# Mutating a nanobody against HypA

The target was hydrogenase maturation factor HypA from the PVC group.

Target sequence: MHELGIAETILQRVEAIRVENGAVGIAAVQLQIGDLSGVDVFSLELAFGVATENTRFADTRWEFERIAASVACRACGATTTPDGPFPICMACDSTDVEIVAGRELMIDTVEVASTAD

Starting nanobody, numbered sequentially like the target: QVQLQESGGGLVQAGGSLRLSCAASGNSFSLYSFGWYRQAPGKERELVASITSGGITNYADSVKGRFTISRDNAKNTVYLQMNSLKPEDTAVYYCAAAIFIDLDGGPPGPRSYNYWGQGTQVTVSS

This is the structural model for those sequences.
């Protein structure tokens, strides 16, 4: 599953952050996920449930900020938000657009824990 | 969580050089990807150069061959070496950082980085 691989990559990066901070655990992780990232937030949340079971991350809170898509049209000059998964201009239906927001797939913050179970 | 502080801006004659520094405070520097943006008065902020956590660089066409981004993980610092400066390079330069999840980390739009410095002014006189 695409989202399971992404969850495992995030866990690798969060573990690296934990180690570099000398922390015993991770209380919360905030993620920014763009609507044009190709990642489904619901599926990613389920993937974290699977990937963190019986690990030090079992009690980590996963928080998601969805970032709306924004495309700038080269044909008509409008900036609009597509209503589907394809980057098209909602003003003139051109596909000649630049994506200016919505491809985010990143770790925003990591809250370390000083005590672990 | 990273705080960014730019330095090295100033006034320089056309054809001259400047080296901008971005000091990152906090842990996990090696996991961050960084970008240098600039914003001239009345213009939108634009990506100038980027460097991934793995050291892969990208440049705007307008600066390619003149600007070099680099990183020093031992000093928690990112640099922008700017050579052959032109008056159109005059802008406030911002350092930006994020931990990207995908490995391909394409050139980000203005909202792709989530940590930003306060900026440093670069003025190139003719």
């Amino acid at each position: 599953m695409h989202e399971l691989g992404i969850a495992e990559t995030i866990l690798q990066r969060v573990e690296a952050i934990r180690v570099e901070n000398g922390a015993v655990g991770i209380a919360a992780v905030q993620l920014q996920i763009g609507d044009l990232s190709g990642v489904d937030v619901f599926s990613l949340e389920l993937a974290f449930g699977v990937a963190t079971e019986n690990t030090r991350f079992a009690d980590t809170r996963w928080e998601f900020e969805r970032i709306a898509a924004s495309v700038a049209c080269r044909a008509c000059g409008a900036t609009t938000t597509p209503d589907g998964p394809f980057p098209i201009c909602m003003a003139c239906d051109s596909t000649d657009v630049e994506i200016v927001a919505g491809r985010e797939l990143m770790i925003d913050t990591v809250e370390v824990a000083s005590t672990a179970d | 969580q990273v705080q960014l502080q730019e330095s090295g801006g100033g006034l320089v004659q056309a054809g001259g050089s400047l080296r901008l520094s971005c000091a990152a405070s906090g842990n996990s520097f090696s996991l961050y990807s960084f970008g240098w943006y600039r914003q001239a008065p009345g213009k939108e902020r634009e990506l100038v150069a980027s460097i991934t956590s793995g050291g892969i660089t990208n440049y705007a066409d307008s600066v390619k061959g003149r600007f070099t981004i680099s990183r020093d993980n031992a000093k928690n610092t990112v640099y922008l070496q700017m050579n052959s400066l032109k008056p159109e390079d005059t802008a406030v330069y911002y350092c930006a950082a994020a931990i990207f999840i995908d490995l391909d980390g394409g050139p980000p739009g203005p909202r792709s980085y989530n940590y930003w410095g306060q900026g440093t002014q670069v003025t190139v006189s003719s």

All structures and outcomes described here were predicted by computation, and none was checked by experiment.

## I101M

In the starting design, the first reference, CDR3 residue I101 packed against target T9, I10, L105, M106 and I107 and shared a backbone hydrogen bond with L105. With methionine there, computed binding went down sharply, and the mutation was dropped. No reliable complex was obtained. Methionine is also hydrophobic, but it is longer and unbranched, so this site between helix and strand probably selected for shape too.

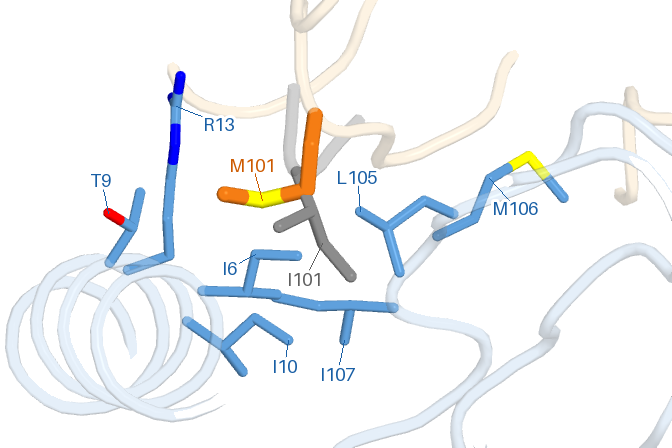
Binder mutation I101M near target T9, I10, L105 and I107, with the old side chain gray, the new one orange and target residues blue. Throughout, dashed lines are the polar contacts of just the one model drawn; a bond that most other predictions lack is treated as absent in the text.

## N27H/P110G/Y115W

Binder N27, in CDR1, hydrogen-bonded to target N21 and the E20 backbone. In CDR3, P110 only grazed target V100, and Y115 hydrogen-bonded to the target D108 backbone. The modelled interaction got much stronger, and this mutant became the reference.

G110 formed backbone hydrogen bonds with target I99, G102 and R103. Beside it, binder R111 now packed against target R103 and E104, and the binder S112 backbone bonded to E104. H27 kept only packing against target N21, while W115 lay against target D108 and T109. Glycine has the backbone NH that proline lacks and is more flexible, which plausibly let CDR3 settle onto the target loop, although no mutation was tested alone.

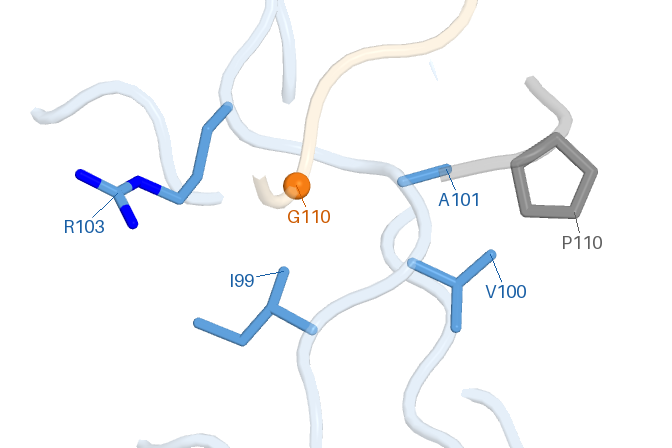
Binder mutation P110G near target I99, V100 and R103, with the two binders superimposed.

## S28H/I101D/G110V

Binder S28 hydrogen-bonded to target E20, I101 occupied the site between helix and strand, and G110 bonded to the target backbone. The mutant was predicted to bind far worse and was discarded. It had no dependable placement. Burying aspartate among hydrophobic side chains is costly, and valine may have restricted the loop, but their effects could not be separated.

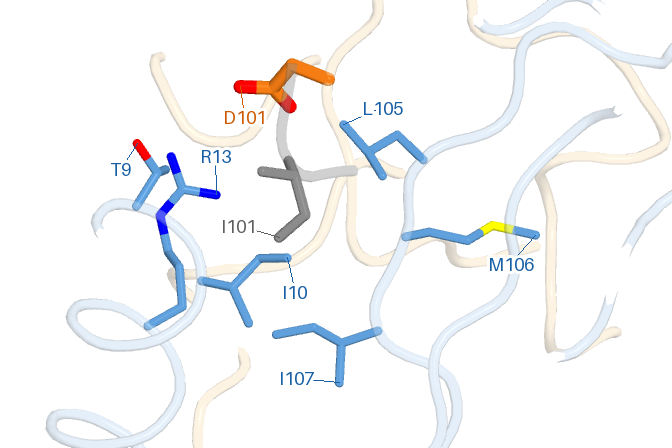
Binder mutation I101D near target I10, L105 and I107, with the two binders superimposed.

## L31Y/F100Q/G110S

Binder L31 rested on target I17, F100 packed against target M106 and bonded through its backbone to R13, and G110 met the target backbone. Computed binding fell steeply, so the reference stayed. The model could not position this mutant with confidence. Glutamine may have been a poor substitute for an aromatic ring against methionine, though either other mutation could have been responsible.

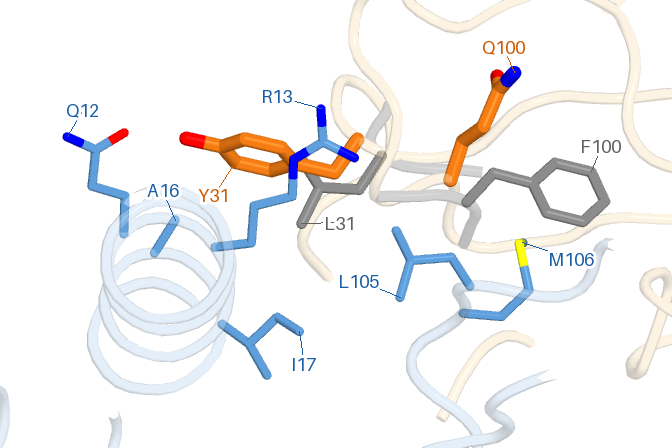
Binder mutations L31Y/F100Q near target R13, I17 and M106.

## S28N/L31T/N114T

Binder S28 bonded to target E20 and L31 touched target I17, while N114 hydrogen-bonded to target Q32 and D108 and packed against M106. The modelled interaction became much weaker, and the mutations were set aside.

N28 shifted to target I17 and N21, leaving binder S30 to bond with E20. T31 still touched target I17 and gained a backbone bond to R13. T114, however, only brushed target M106 and D108, and binder W115 lost target T109. The new CDR1 contacts apparently did not compensate for the looser hold on the strands.

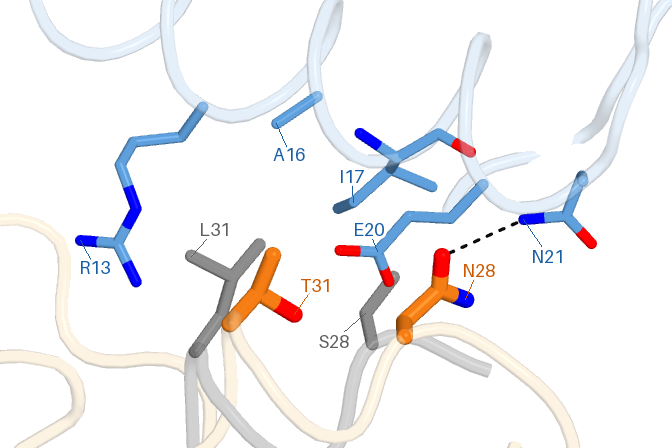
Binder mutations S28N/L31T near target R13, I17, E20 and N21.

## H27F/I101N/N114L

Binder H27 lay against target N21, I101 against the cluster around target I10 and L105, and N114 bonded to target Q32 and D108. Computed binding dropped a long way, and the reference was kept. No trustworthy structure emerged. Asparagine brought a polar amide to a greasy site, while leucine could not make the side-chain hydrogen bonds of N114; both were plausible liabilities.

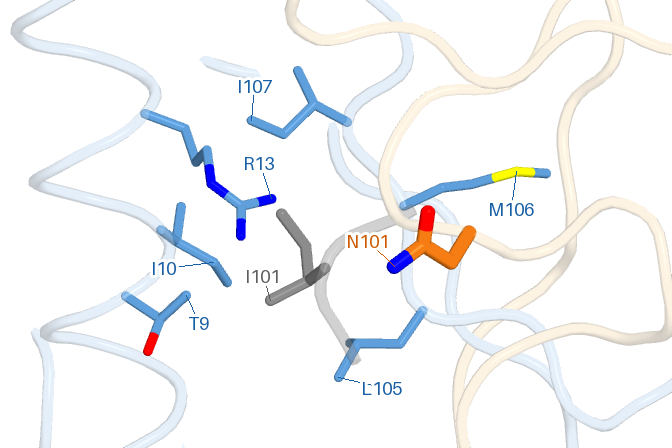
Binder mutation I101N near target I10, L105 and I107, with the two binders superimposed.

## A98M/D102S/G110E

Binder A98 made marginal contact with target M106, D102 packed against target L105, and G110 bonded to the backbone around target R103. This combination was predicted to bind much worse and was not retained. Its placement was uncertain. The larger side chains at 98 and 110 may have crowded CDR3, but there were no reliable contacts to confirm this.

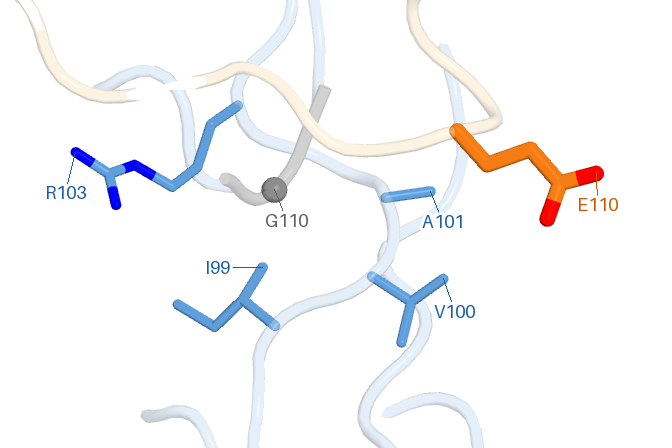
Binder mutation G110E near target I99, V100 and R103, with the two binders superimposed.

## S28K/I99W/I101F

Binder S28 bonded to target E20. Binder I99 packed against target I107 and paired with its backbone, as I101 did with target L105. The modelled interaction weakened greatly, leaving the reference in place. No convincing complex formed. Large aromatic rings may have pushed CDR3 too far from the target strand for backbone pairing.

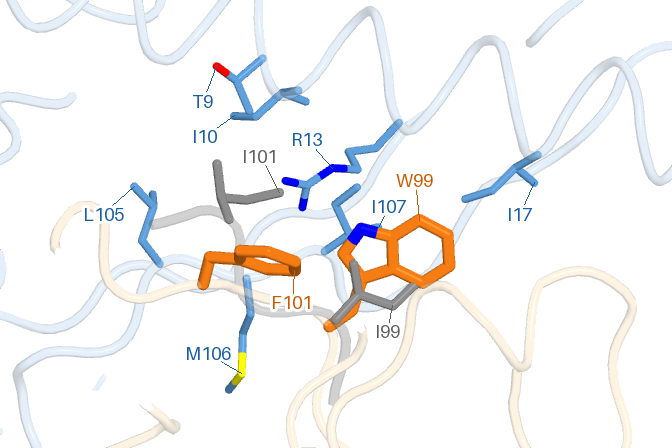
Binder mutations I99W/I101F near target I10, L105 and I107, with the two binders superimposed.

## R111K

Binder R111, in CDR3, packed against target R103 and E104. Computed binding went up with lysine, and the mutant became the reference. K111 preserved that packing and added a hydrogen bond to the target R103 backbone. As the only mutation, it accounted for the gain. Its compact amino group probably reached the backbone more easily than arginine's broad guanidinium, while keeping a positive charge near target E104.

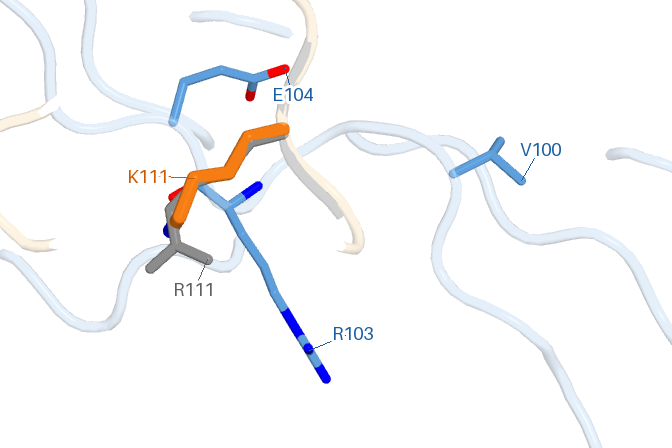
Binder mutation R111K near target V100, R103 and E104.

## F100L/D102T/S112K

Binder F100 and D102 packed against target M106 and L105, respectively, and S112 hydrogen-bonded to target E104 through both backbone and side chain. Predicted binding was far worse, and the mutant was abandoned. The model gave no dependable arrangement. Lysine might have complemented target E104 in charge, but any such benefit was apparently outweighed by its length or by the other mutations.

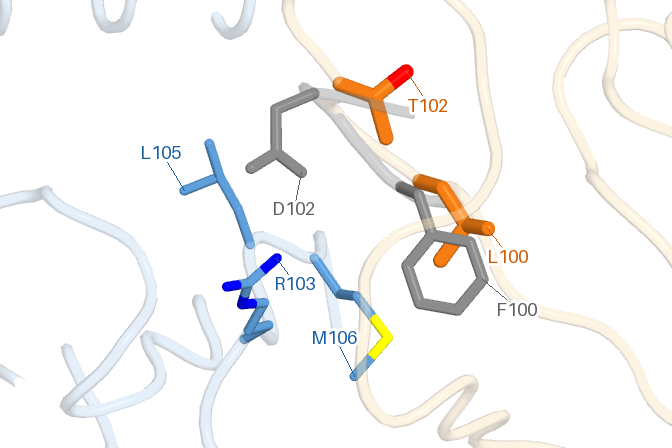
Binder mutations F100L/D102T near target R103, L105 and M106.

## H27K/I99T/D102K

Binder H27 touched target N21, I99 paired with target I107, and D102 lay against target L105. Computed binding went down by a wide margin, so none of these mutations was kept. The binder's position was unresolved. Threonine offered less hydrophobic surface to target I107, and D102K reversed a charge at the interface; either could have contributed.

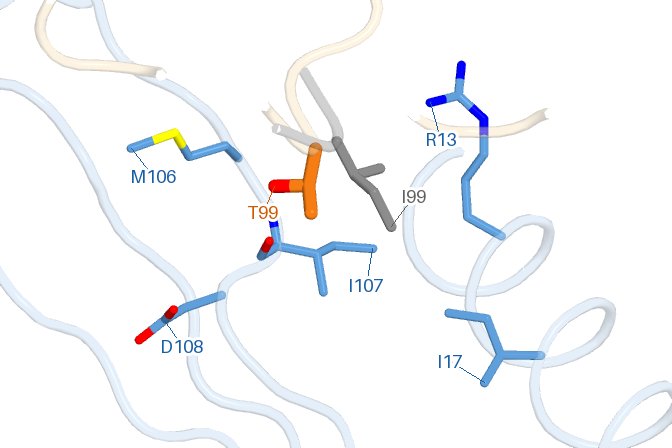
Binder mutation I99T near target R13, I17 and I107, with the two binders superimposed.

## S28N/I101T/G110R

Binder S28 bonded to target E20, I101 packed against target T9, I10, L105 and I107, and G110 bonded to the backbone of target G102 and R103. The modelled interaction was much weaker, and the reference stood. Again no reliable complex was found. Threonine branches like isoleucine but is smaller and polar, so it may have filled the site poorly, though the other mutations clouded that inference.

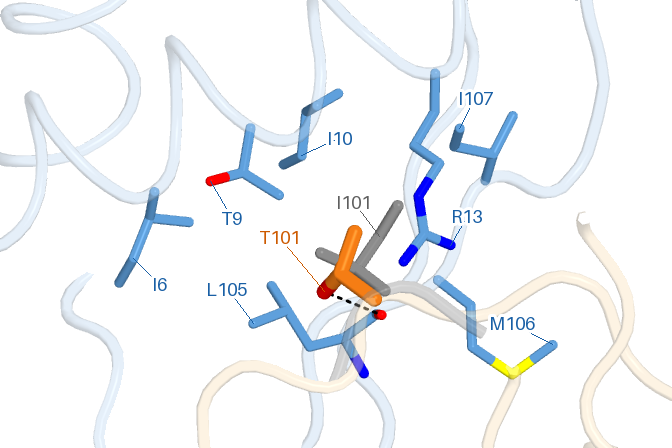
Binder mutation I101T near target T9, I10, L105 and I107.

## D102N/G110P/S112A

Binder D102 touched target L105, G110 bonded to target G102 and R103, and S112 bonded to target E104. The mutant was predicted to bind far worse and went no further. It could not be placed with confidence. Restoring proline removed the backbone NH at 110, and alanine removed the hydroxyl at 112, which together may have released the target loop.

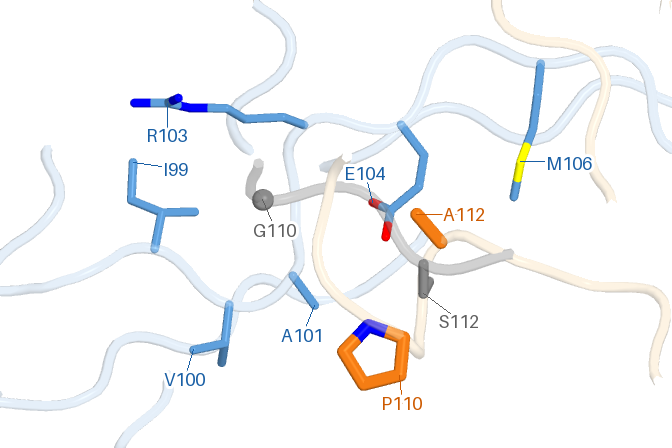
Binder mutations G110P/S112A near target V100, R103 and E104, with the two binders superimposed.

## I99V/G110W/W115H

Binder I99 paired with target I107, G110 bonded to target G102 and R103, and W115 packed against target T109. Computed binding declined heavily, and the reference was unchanged.

V99 kept its contacts with target I107. W110 and binder K111 instead paired with the target V100 backbone, and the bonds from 110 to the target loop disappeared. H115 found no stable partner, and binder Q1 lost target T109 and V110. The shifted loop and the lost strand contacts seemed likelier causes than the valine.

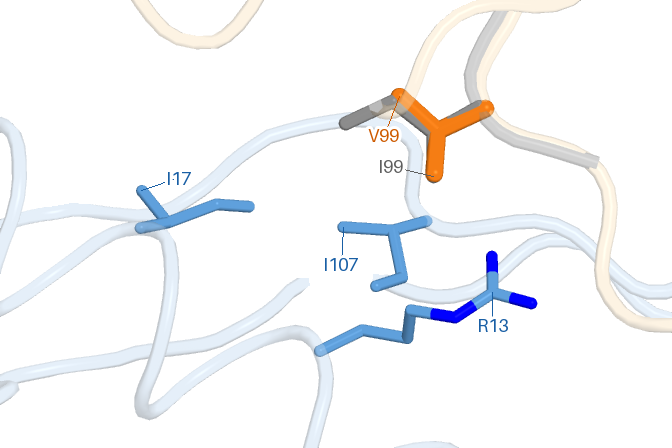
Binder mutation I99V near target R13, I17 and I107.

## S28A/L103Y/S112N

Binder S28 and S112 used both backbone and side chain to bond with target E20 and E104, respectively, while binder L103 had no persistent target contact. The modelled interaction got stronger, and this mutant became the reference.

N112 retained the bonds to target E104 and also reached the target V100 backbone, although binder K111 stopped packing against E104. A28 kept the backbone bond to target E20, and Y103 remained without a stable partner. Asparagine's longer reach was a plausible source of the gain, but it was not tested separately.

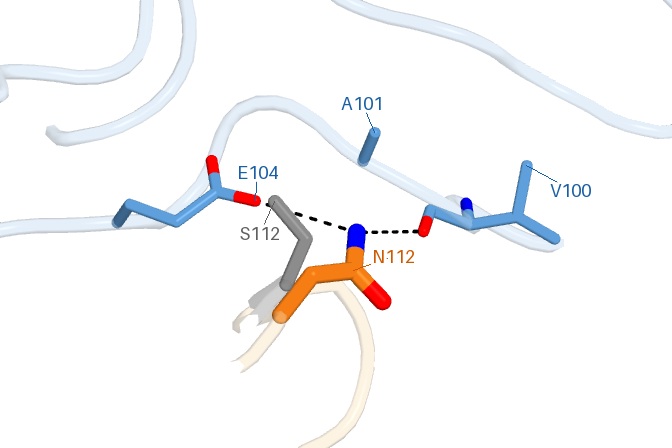
Binder mutation S112N near target V100, A101 and E104.

## What the predictions favored for HypA

The best design carried N27H/S28A/L103Y/P110G/R111K/S112N/Y115W. It was predicted to bind far better than the start, with a confidently modelled interface.

Final sequence: QVQLQESGGGLVQAGGSLRLSCAASGHAFSLYSFGWYRQAPGKERELVASITSGGITNYADSVKGRFTISRDNAKNTVYLQMNSLKPEDTAVYYCAAAIFIDYDGGPPGGKNYNWWGQGTQVTVSS

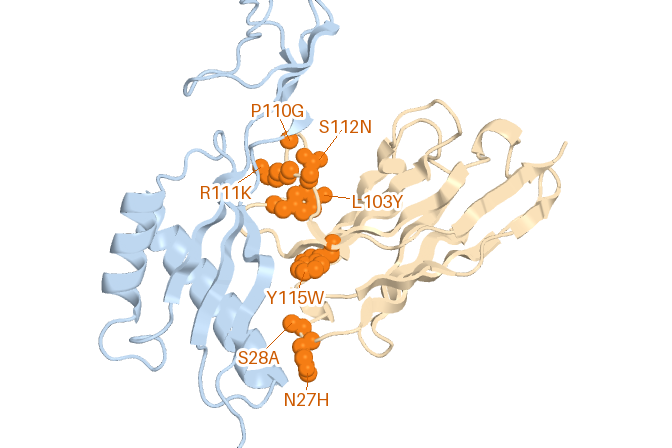
The final complex, with the target pale blue, the binder pale orange and side chains that differ from the start as orange spheres.

The predictions favored a CDR3 paired with the target strand from L105 to I107. Binder I101 supplied a branched hydrophobic side chain between that strand and the helix, flanked by I99 against target I107, aromatic F100 against target M106 and D102 against target L105. At the neighboring target loop, they favored glycine at binder 110 for backbone bonding, lysine at 111 to reach the target R103 backbone, and asparagine at 112 to bridge target V100 and E104.

Farther along, the favored design had an amide at binder 114 for target Q32 and D108, and tryptophan at 115 against target D108 and T109. On the target helix, binder H27 met N21 and hydrophobic L31 covered I17, while a small residue at binder 28 sufficed for backbone bonding to E20.

The predictions argued most directly against replacing binder I101, where even methionine alone greatly lowered computed binding. They also disfavored any side chain at binder 110 and the loss of the amide at 114, although those warnings rested on mutants with several mutations.